# Editing a minibinder against a xylanase carbohydrate-binding module

The target is the CBM2 domain of endo-1,4-beta-xylanase A from Streptomyces sp.

Target sequence: SPAPGGNCTATYRVTSQWQGGFTAEITVGNDHTAPITGWTVTWTLSSGQSISHMWNGNLTVNGQDVTVRDVGYNGTLGGNGSTTFGFQGEGVADTPADVTCTPG

Starting binder sequence: MKIEVKIELDKSKEENKKIFEKAAEEVREALKGVDDEKAEVVMFVNINGRKLRFPFQKANVEQVIKAVYDIIEKIN

Computed backbone of the complex, before any changes:
């Protein structure tokens, strides 16, 4: 049977910031021994934030809700494997309270 | 294969765009010799002391280049 909690992890880190803008990285990890194929990361933008550029991820924004999917190559994570995507944000940097990673 | 690129942009905004334009073309040329579209690249760009890190795959190089231009325009 499938292992419970075939969850991926997502760690959000603001990497640089300046007046009106910032960069951030999200590290997507597999904390299980079984591989995952595909991942989706979601979080909510703070008021006044937007995303102007993204790399290594497929971005969809609906209002303040951000969804980032793997780009294919980086979607398969072996046991304890990880990958990173990044983006350029507009507005004031902060770390979202919740960043969710879902396999698939 | 992993490819590491370091770019120093320590001039005015306008000069940094010109320097980056040349550096970006060198990156594109180097990547033409790499068959694997999934080849991993880490680009480090230092803009007047602000160190930026861009991990990406060869297939995504243009997305990163566009972001760096925009950051050069907007930073400081």
């Amino acid at each position: 049977s499938p292992a419970p909690g075939g969850n991926c992890t997502a760690t959000y880190r603001v990497t640089s910031q300046w007046q009106g803008g910032f960069t951030a990285e999200i590290t997507v990890g597999n904390d299980h021994t079984a591989p995952i194929t595909g991942w989706t990361v979601t979080w909510t933008l703070s008021s006044g934030q937007s995303i102007s550029h993204m790399w290594n991820g497929n971005l969809t924004v609906n209002g303040q809700d951000v969804t980032v999917r793997d780009v294919g190559y980086n979607g398969t994570l072996g046991g304890n494997g990880s990958t990173t995507f990044g983006f350029q944000g507009e507005g004031v940097a902060d770390t979202p309270a919740d960043v969710t990673c879902t396999p698939g | 294969m992993k490819i590491e690129v370091k770019i120093e942009l320590d001039k005015s905004k306008e000069e940094n765009k010109k320097i980056f334009e040349k550096a970006a073309e060198e990156v594109r040329e180097a990547l033409k010799g790499v068959d694997d579209e999934k080849a991993e690249v880490v680009m480090f760009v230092n803009i007047n002391g602000r160190k930026l890190r861009f991990p990406f795959q060869k297939a995504n190089v243009e997305q990163v280049i566009k972001a760096v231009y925009d950051i050069i325009e907007k930073i400081n």

All structures and binding effects described here are computed, and none has been measured in an experiment.

## Step 1: Leu52Gln and Asp70Ser

Binder Leu52, on strand 3, grazes target Ser16 and Thr23. Binder Asp70, on helix 2, hydrogen-bonds to target His53 and Gln88, close to the like-charged Glu90.

With these edits on the binder, predicted binding is sharply down against the starting sequence, which remains the working design. The variant has no reliable placement on the target. Serine may be too short to keep the hydrogen bonds, or glutamine may unsettle the strand's packing.

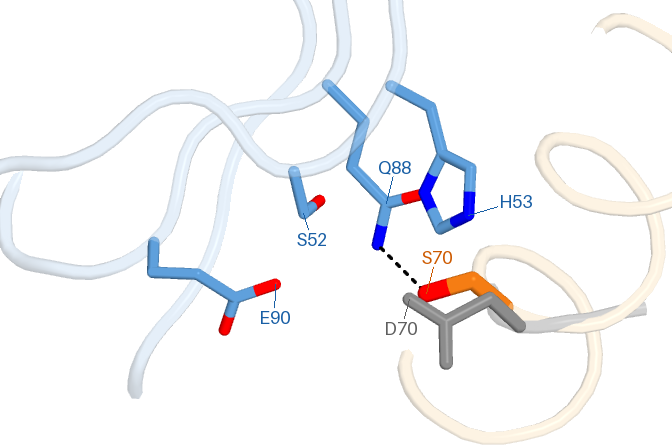
Asp70Ser, with the old side chain gray, the new one orange, and target Ser52, His53, Gln88 and Glu90 blue. In every panel, a dashed line is a polar contact in that particular model; the text follows the consensus of the predictions, so the two can differ.

## Step 2: Lys38Phe and Ala67His

The binder's loop residue Lys38 rests against target Tyr73, and its Ala67, on helix 2, against target His53 and Trp55.

Here the pair greatly lowers predicted binding and is dropped. The modelled complex is too uncertain to interpret, though histidine may crowd a spot that suits a methyl group.

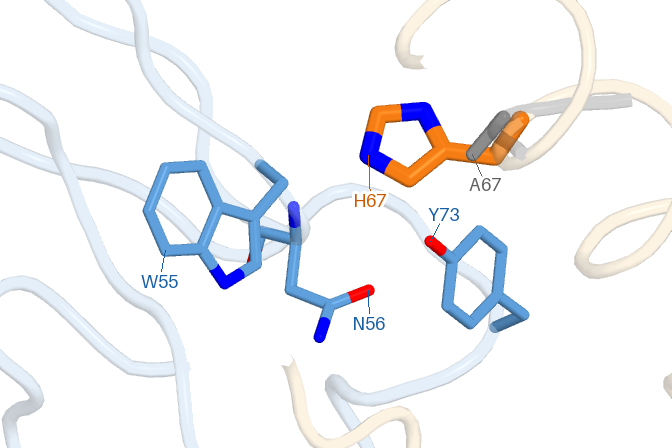
Ala67His, with the old binder overlaid on the new pose, and target Trp55, Asn56 and Tyr73.

## Step 3: Asn60Gln and Lys66Leu

Binder Asn60, in a loop, just reaches target Asn56 and Val71. Binder Lys66, on helix 2, leans on target His53.

In silico, this variant's affinity improves, and it becomes the working design. Gln60 hydrogen-bonds to the backbone of target Asn56, which also gains a bond from the backbone of binder Gln57. Leu66 only brushes target His53, so glutamine's extra reach seems the likelier cause.

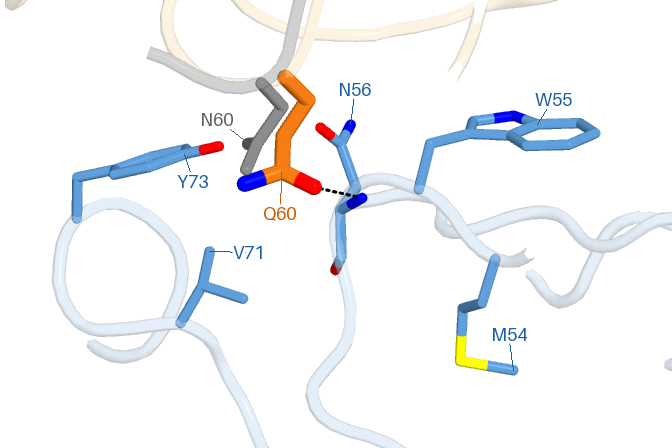
Asn60Gln beside target Trp55, Asn56, Val71 and Tyr73.

## Step 4: Gln57His and Gln60Ser

Both binder glutamines bond to target Asn56, and Gln57, on strand 3, also lies against target Tyr73.

With this pair on the binder, predicted binding is far up, and both edits join the working design. His57 preserves the old contacts. Ser60 keeps the bond to the target Asn56 backbone, adds another to that residue and meets target Trp55. The backbone of binder Pro55 now bonds to target Asn56 too. A smaller residue at 60 may let the strand settle closer, while histidine offers the tyrosine a flat ring.

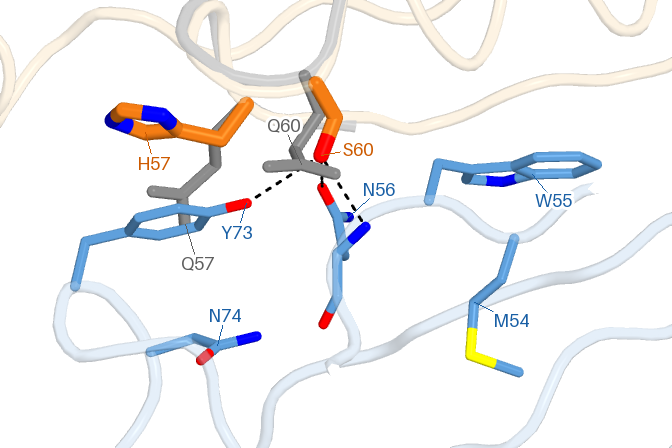
Gln60Ser and Gln57His near target Trp55, Asn56 and Tyr73.

## Step 5: Ala24Val, Pro55Lys and Ile75Leu

Binder Ala24, on helix 1, makes no lasting target contact. Pro55, on strand 3, bonds through its backbone to target Asn56, and Ile75, in the binder's tail, touches target Trp18.

Here the three edits lower predicted binding steeply and are discarded. The edited positions keep their contacts, while binder Ala67 loses target Trp55 and a few contacts form elsewhere. These shifts do not explain so large a loss.

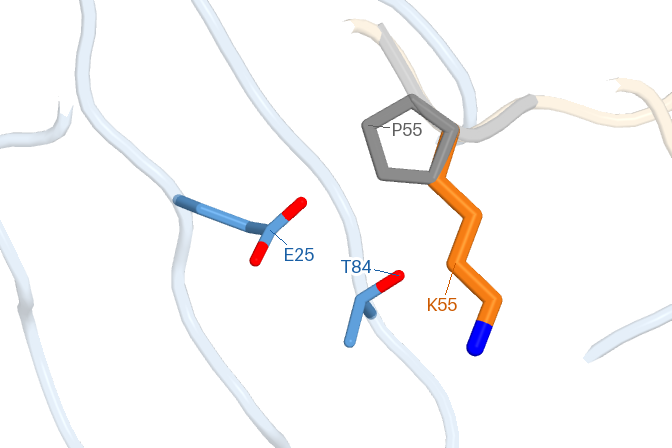
Pro55Lys with target Glu25 and Thr84.

## Step 6: Gln63Glu and Val68Ile

On the binder's helix 2, Gln63 skims target Met54 and Trp55, and Val68 has no regular target partner.

In silico, the variant's affinity is on par with the working design, which stands. Glu63 hydrogen-bonds to target His53, and target Trp55 trades binder Ala67 for binder Phe56. The new bond may only repay the cost of stripping water from a carboxylate.

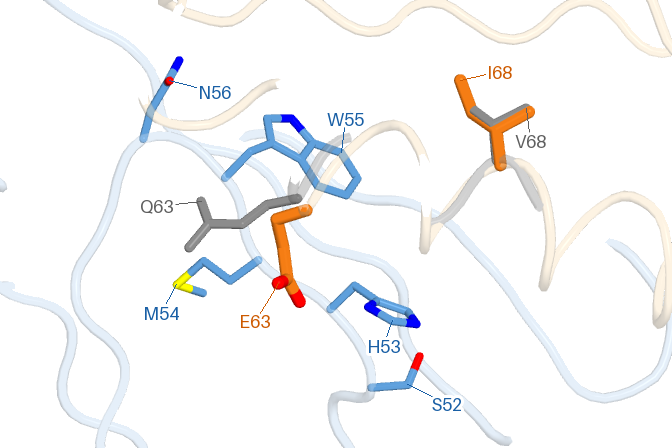
Gln63Glu and Val68Ile with target His53, Met54 and Trp55.

## Step 7: Leu66Lys and Ala67Leu

Binder Leu66 lightly touches target His53, while binder Ala67 fits against both that histidine and target Trp55.

With these edits on the binder, predicted binding is far down, and neither is kept. Lys66 rests on target His53 and Leu67 additionally reaches target Gln88. However, binder Pro55 and His57 lose their backbone bonds to target Asn56, and binder Arg53 loses its salt bridge to target Glu25. Since the starting design accommodates Lys66, the bulkier residue at 67 probably wedges the binder out of position.

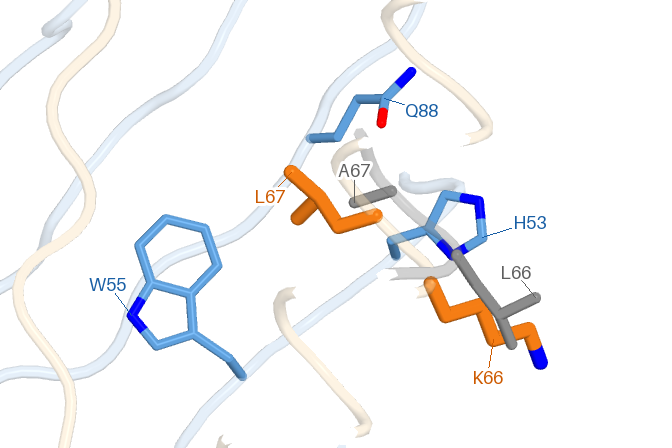
Ala67Leu and Leu66Lys facing target His53, Trp55 and Gln88.

## Step 8: Pro55Ser, Phe56Val and Ser60Glu

Binder Pro55 and Ser60 bond to target Asn56, and the serine also touches target Trp55. Binder Phe56, on strand 3, hardly engages either.

Here the edits raise predicted binding slightly, and all enter the working design. Ser55 keeps the backbone bond, and Val56 sits against target Trp55, which binder Ala67 leaves. Glu60 retains the bond to the target Asn56 backbone and extends to target Tyr73. Binder Arg53 is no longer near target Arg13, perhaps easing repulsion, but no single edit can take the credit.

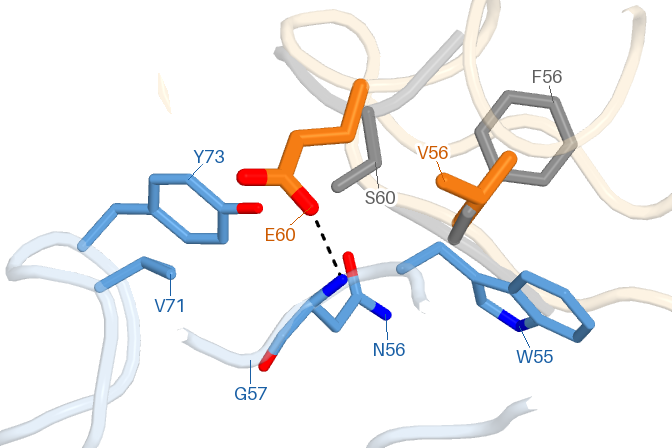
Ser60Glu and Phe56Val beside target Trp55, Asn56 and Tyr73.

## Step 9: Ser55Phe and His57Phe

Both binder residues bond to target Asn56 through their backbones, and His57 also contacts target Tyr73.

In silico, affinity is level with the working design, so nothing changes. The backbone bonds persist, Phe55 adds one to target Trp55, and Phe57 spreads over target Asn56, Tyr73 and Asn74. Binder Glu60 loses the tyrosine, so gains and losses may cancel.

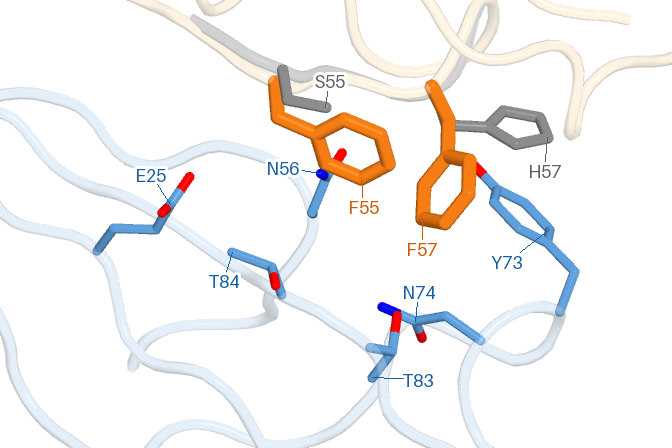
His57Phe and Ser55Phe with target Glu25, Asn56, Tyr73, Asn74 and Thr84.

## Step 10: Val56Phe and Glu60Ser

Binder Val56 touches target Trp55, while binder Glu60 links the target Asn56 backbone and Tyr73.

With these reversions on the binder, predicted binding is down, and they are set aside. Phe56 keeps the tryptophan contact, and Ser60 recovers its earlier contacts in place of the tyrosine. Binder Asp70 no longer packs against target His53, which may contribute to the loss.

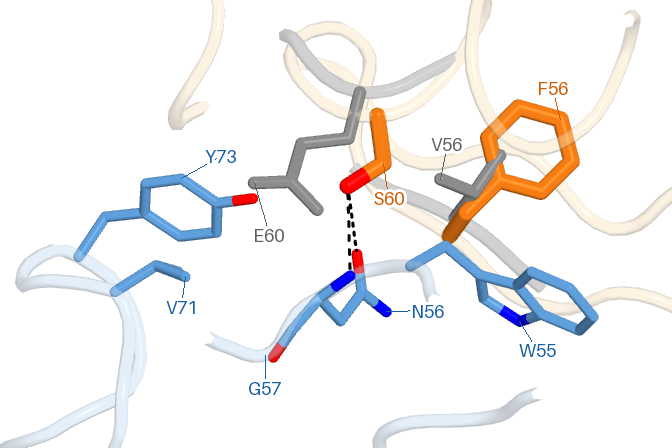
Glu60Ser and Val56Phe near target Trp55, Asn56 and Tyr73.

## Step 11: Arg28Lys, Val56Phe and Glu60Ala

Binder Arg28, on helix 1, has no stable target contact. Val56 again starts against target Trp55, and Glu60 against target Asn56 and Tyr73.

Here the edits keep predicted binding steady and are not adopted. Phe56 makes only glancing contact. Ala60 gives up the hydrogen bond but touches target Trp55, as does binder Gln63, while binder Ala59 meets target Tyr73. Packing can apparently stand in for the bond at position 60.

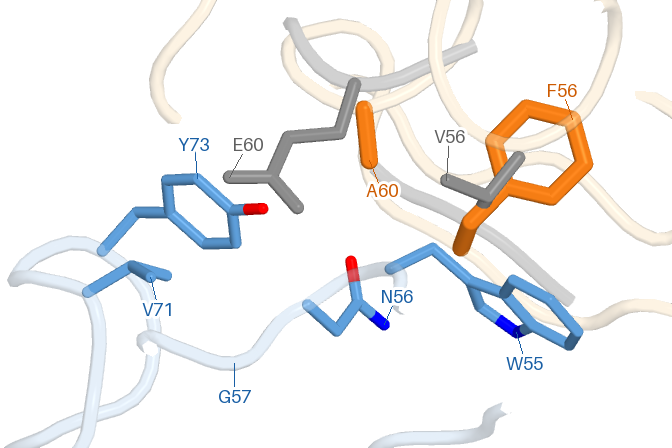
Glu60Ala and Val56Phe near target Trp55, Asn56 and Tyr73.

## Step 12: Arg50Trp, Glu60Met and Ala67Asn

Binder Arg50, on strand 3, bonds to the backbone of target Gln17 and lies along target Trp18. Glu60 contacts target Asn56 and Tyr73, and Ala67 touches target His53.

In silico, the variant's affinity falls far below that of the working design, which is retained. No dependable bound arrangement emerges. Losing arginine's hydrogen bond and enlarging position 67 are both plausible causes.

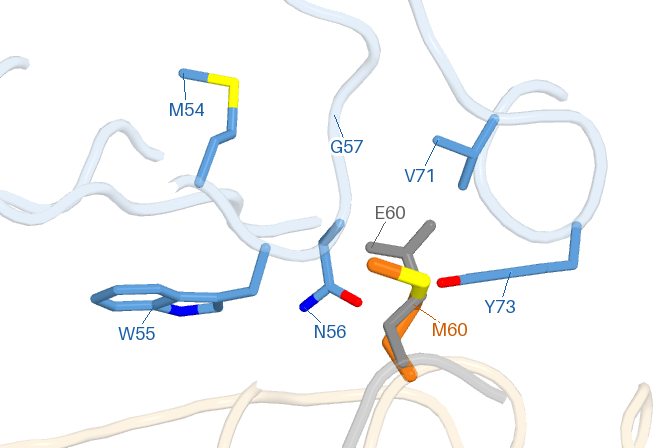
Glu60Met with target Trp55, Asn56, Val71 and Tyr73.

## Step 13: Val56Phe and Asn76Gln

Binder Val56 rests on target Trp55, and the binder's terminal Asn76 grazes target Gln19.

With this pair on the binder, predicted binding is flat, and the working design stays. Phe56 holds the tryptophan contact, while Gln76 finds no steady partner. Position 56 seems to accept either hydrophobic residue, which points to serine at 60 as the likelier cost in step 10.

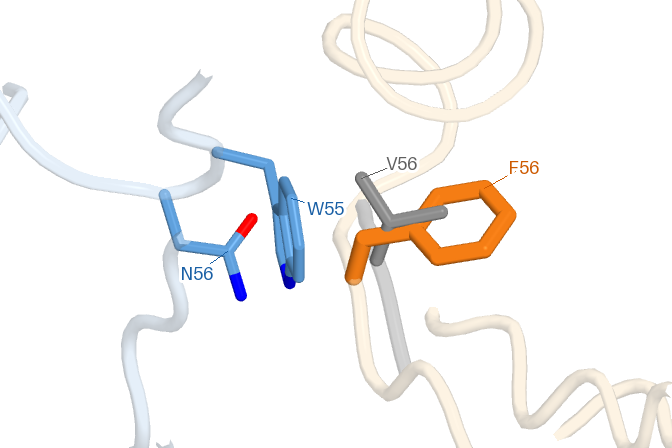
Val56Phe beside target Trp55 and Asn56.

## Step 14: Lys17Leu, Ser55Pro and Leu66Glu

Binder Lys17, on helix 1, lacks a lasting target contact. Ser55 bonds through its backbone to target Asn56, and Leu66 skims target His53.

Here the edits lower predicted binding and are left out. Their own contacts are unchanged, but binder Asp70 loses its packing against target His53 and Gln88. Glu66, one helical turn away, may repel that aspartate.

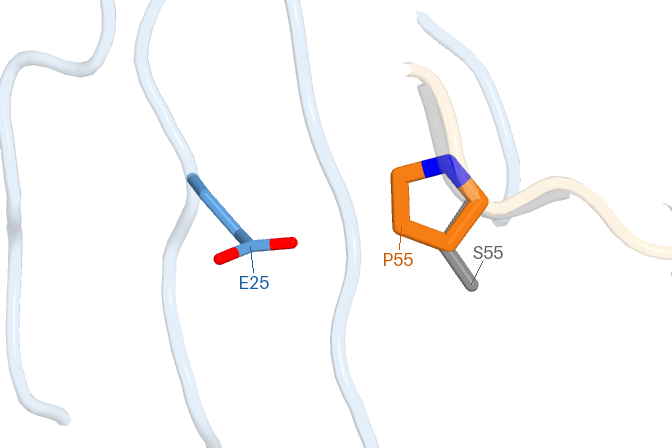
Ser55Pro with target Glu25.

## What the target asks of a binder

The best design comes from step 8 and is predicted to bind far better than the start. It carries Pro55Ser, Phe56Val, Gln57His, Asn60Glu and Lys66Leu.

Final binder sequence: MKIEVKIELDKSKEENKKIFEKAAEEVREALKGVDDEKAEVVMFVNINGRKLRFSVHKAEVEQVILAVYDIIEKIN

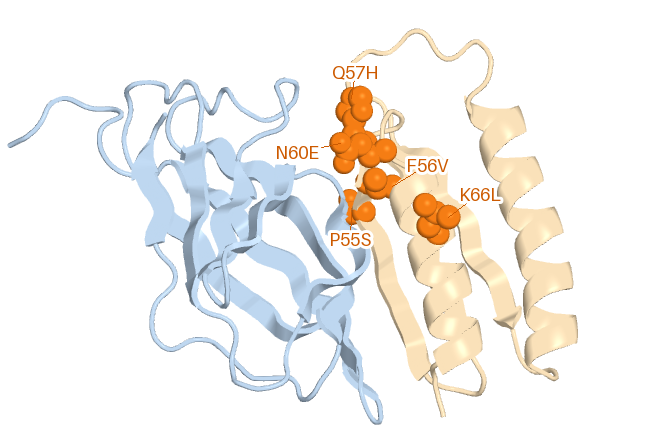
The final complex, with the target pale blue, the binder pale orange and side chains that differ from the start as orange spheres.

The predictions favor a binder strand whose backbone bonds to target Asn56 at positions 55 and 57, with histidine or phenylalanine at 57 against target Tyr73. Glutamate at binder position 60 reaches both target residues, though alanine appears to serve about as well.

They also favor nonpolar cover for the target's tryptophans: binder Phe54, Val64 and valine or phenylalanine at 56 on Trp55, and binder Ile71 and Ile75 on Trp18. Polar links complete the modelled interface, from binder Arg50, Asp70 and Lys74 to target Gln17, Gln88 and Glu90 respectively. Several of these positions are never varied.

The predictions argue most consistently against enlarging binder Ala67: histidine, leucine and asparagine each accompany a large loss, although always alongside other edits. More tentatively, they disfavor replacing binder Arg50 or Asp70, or placing a negative charge at position 66. Extra contacts are not expected to help if they displace the strand from target Asn56.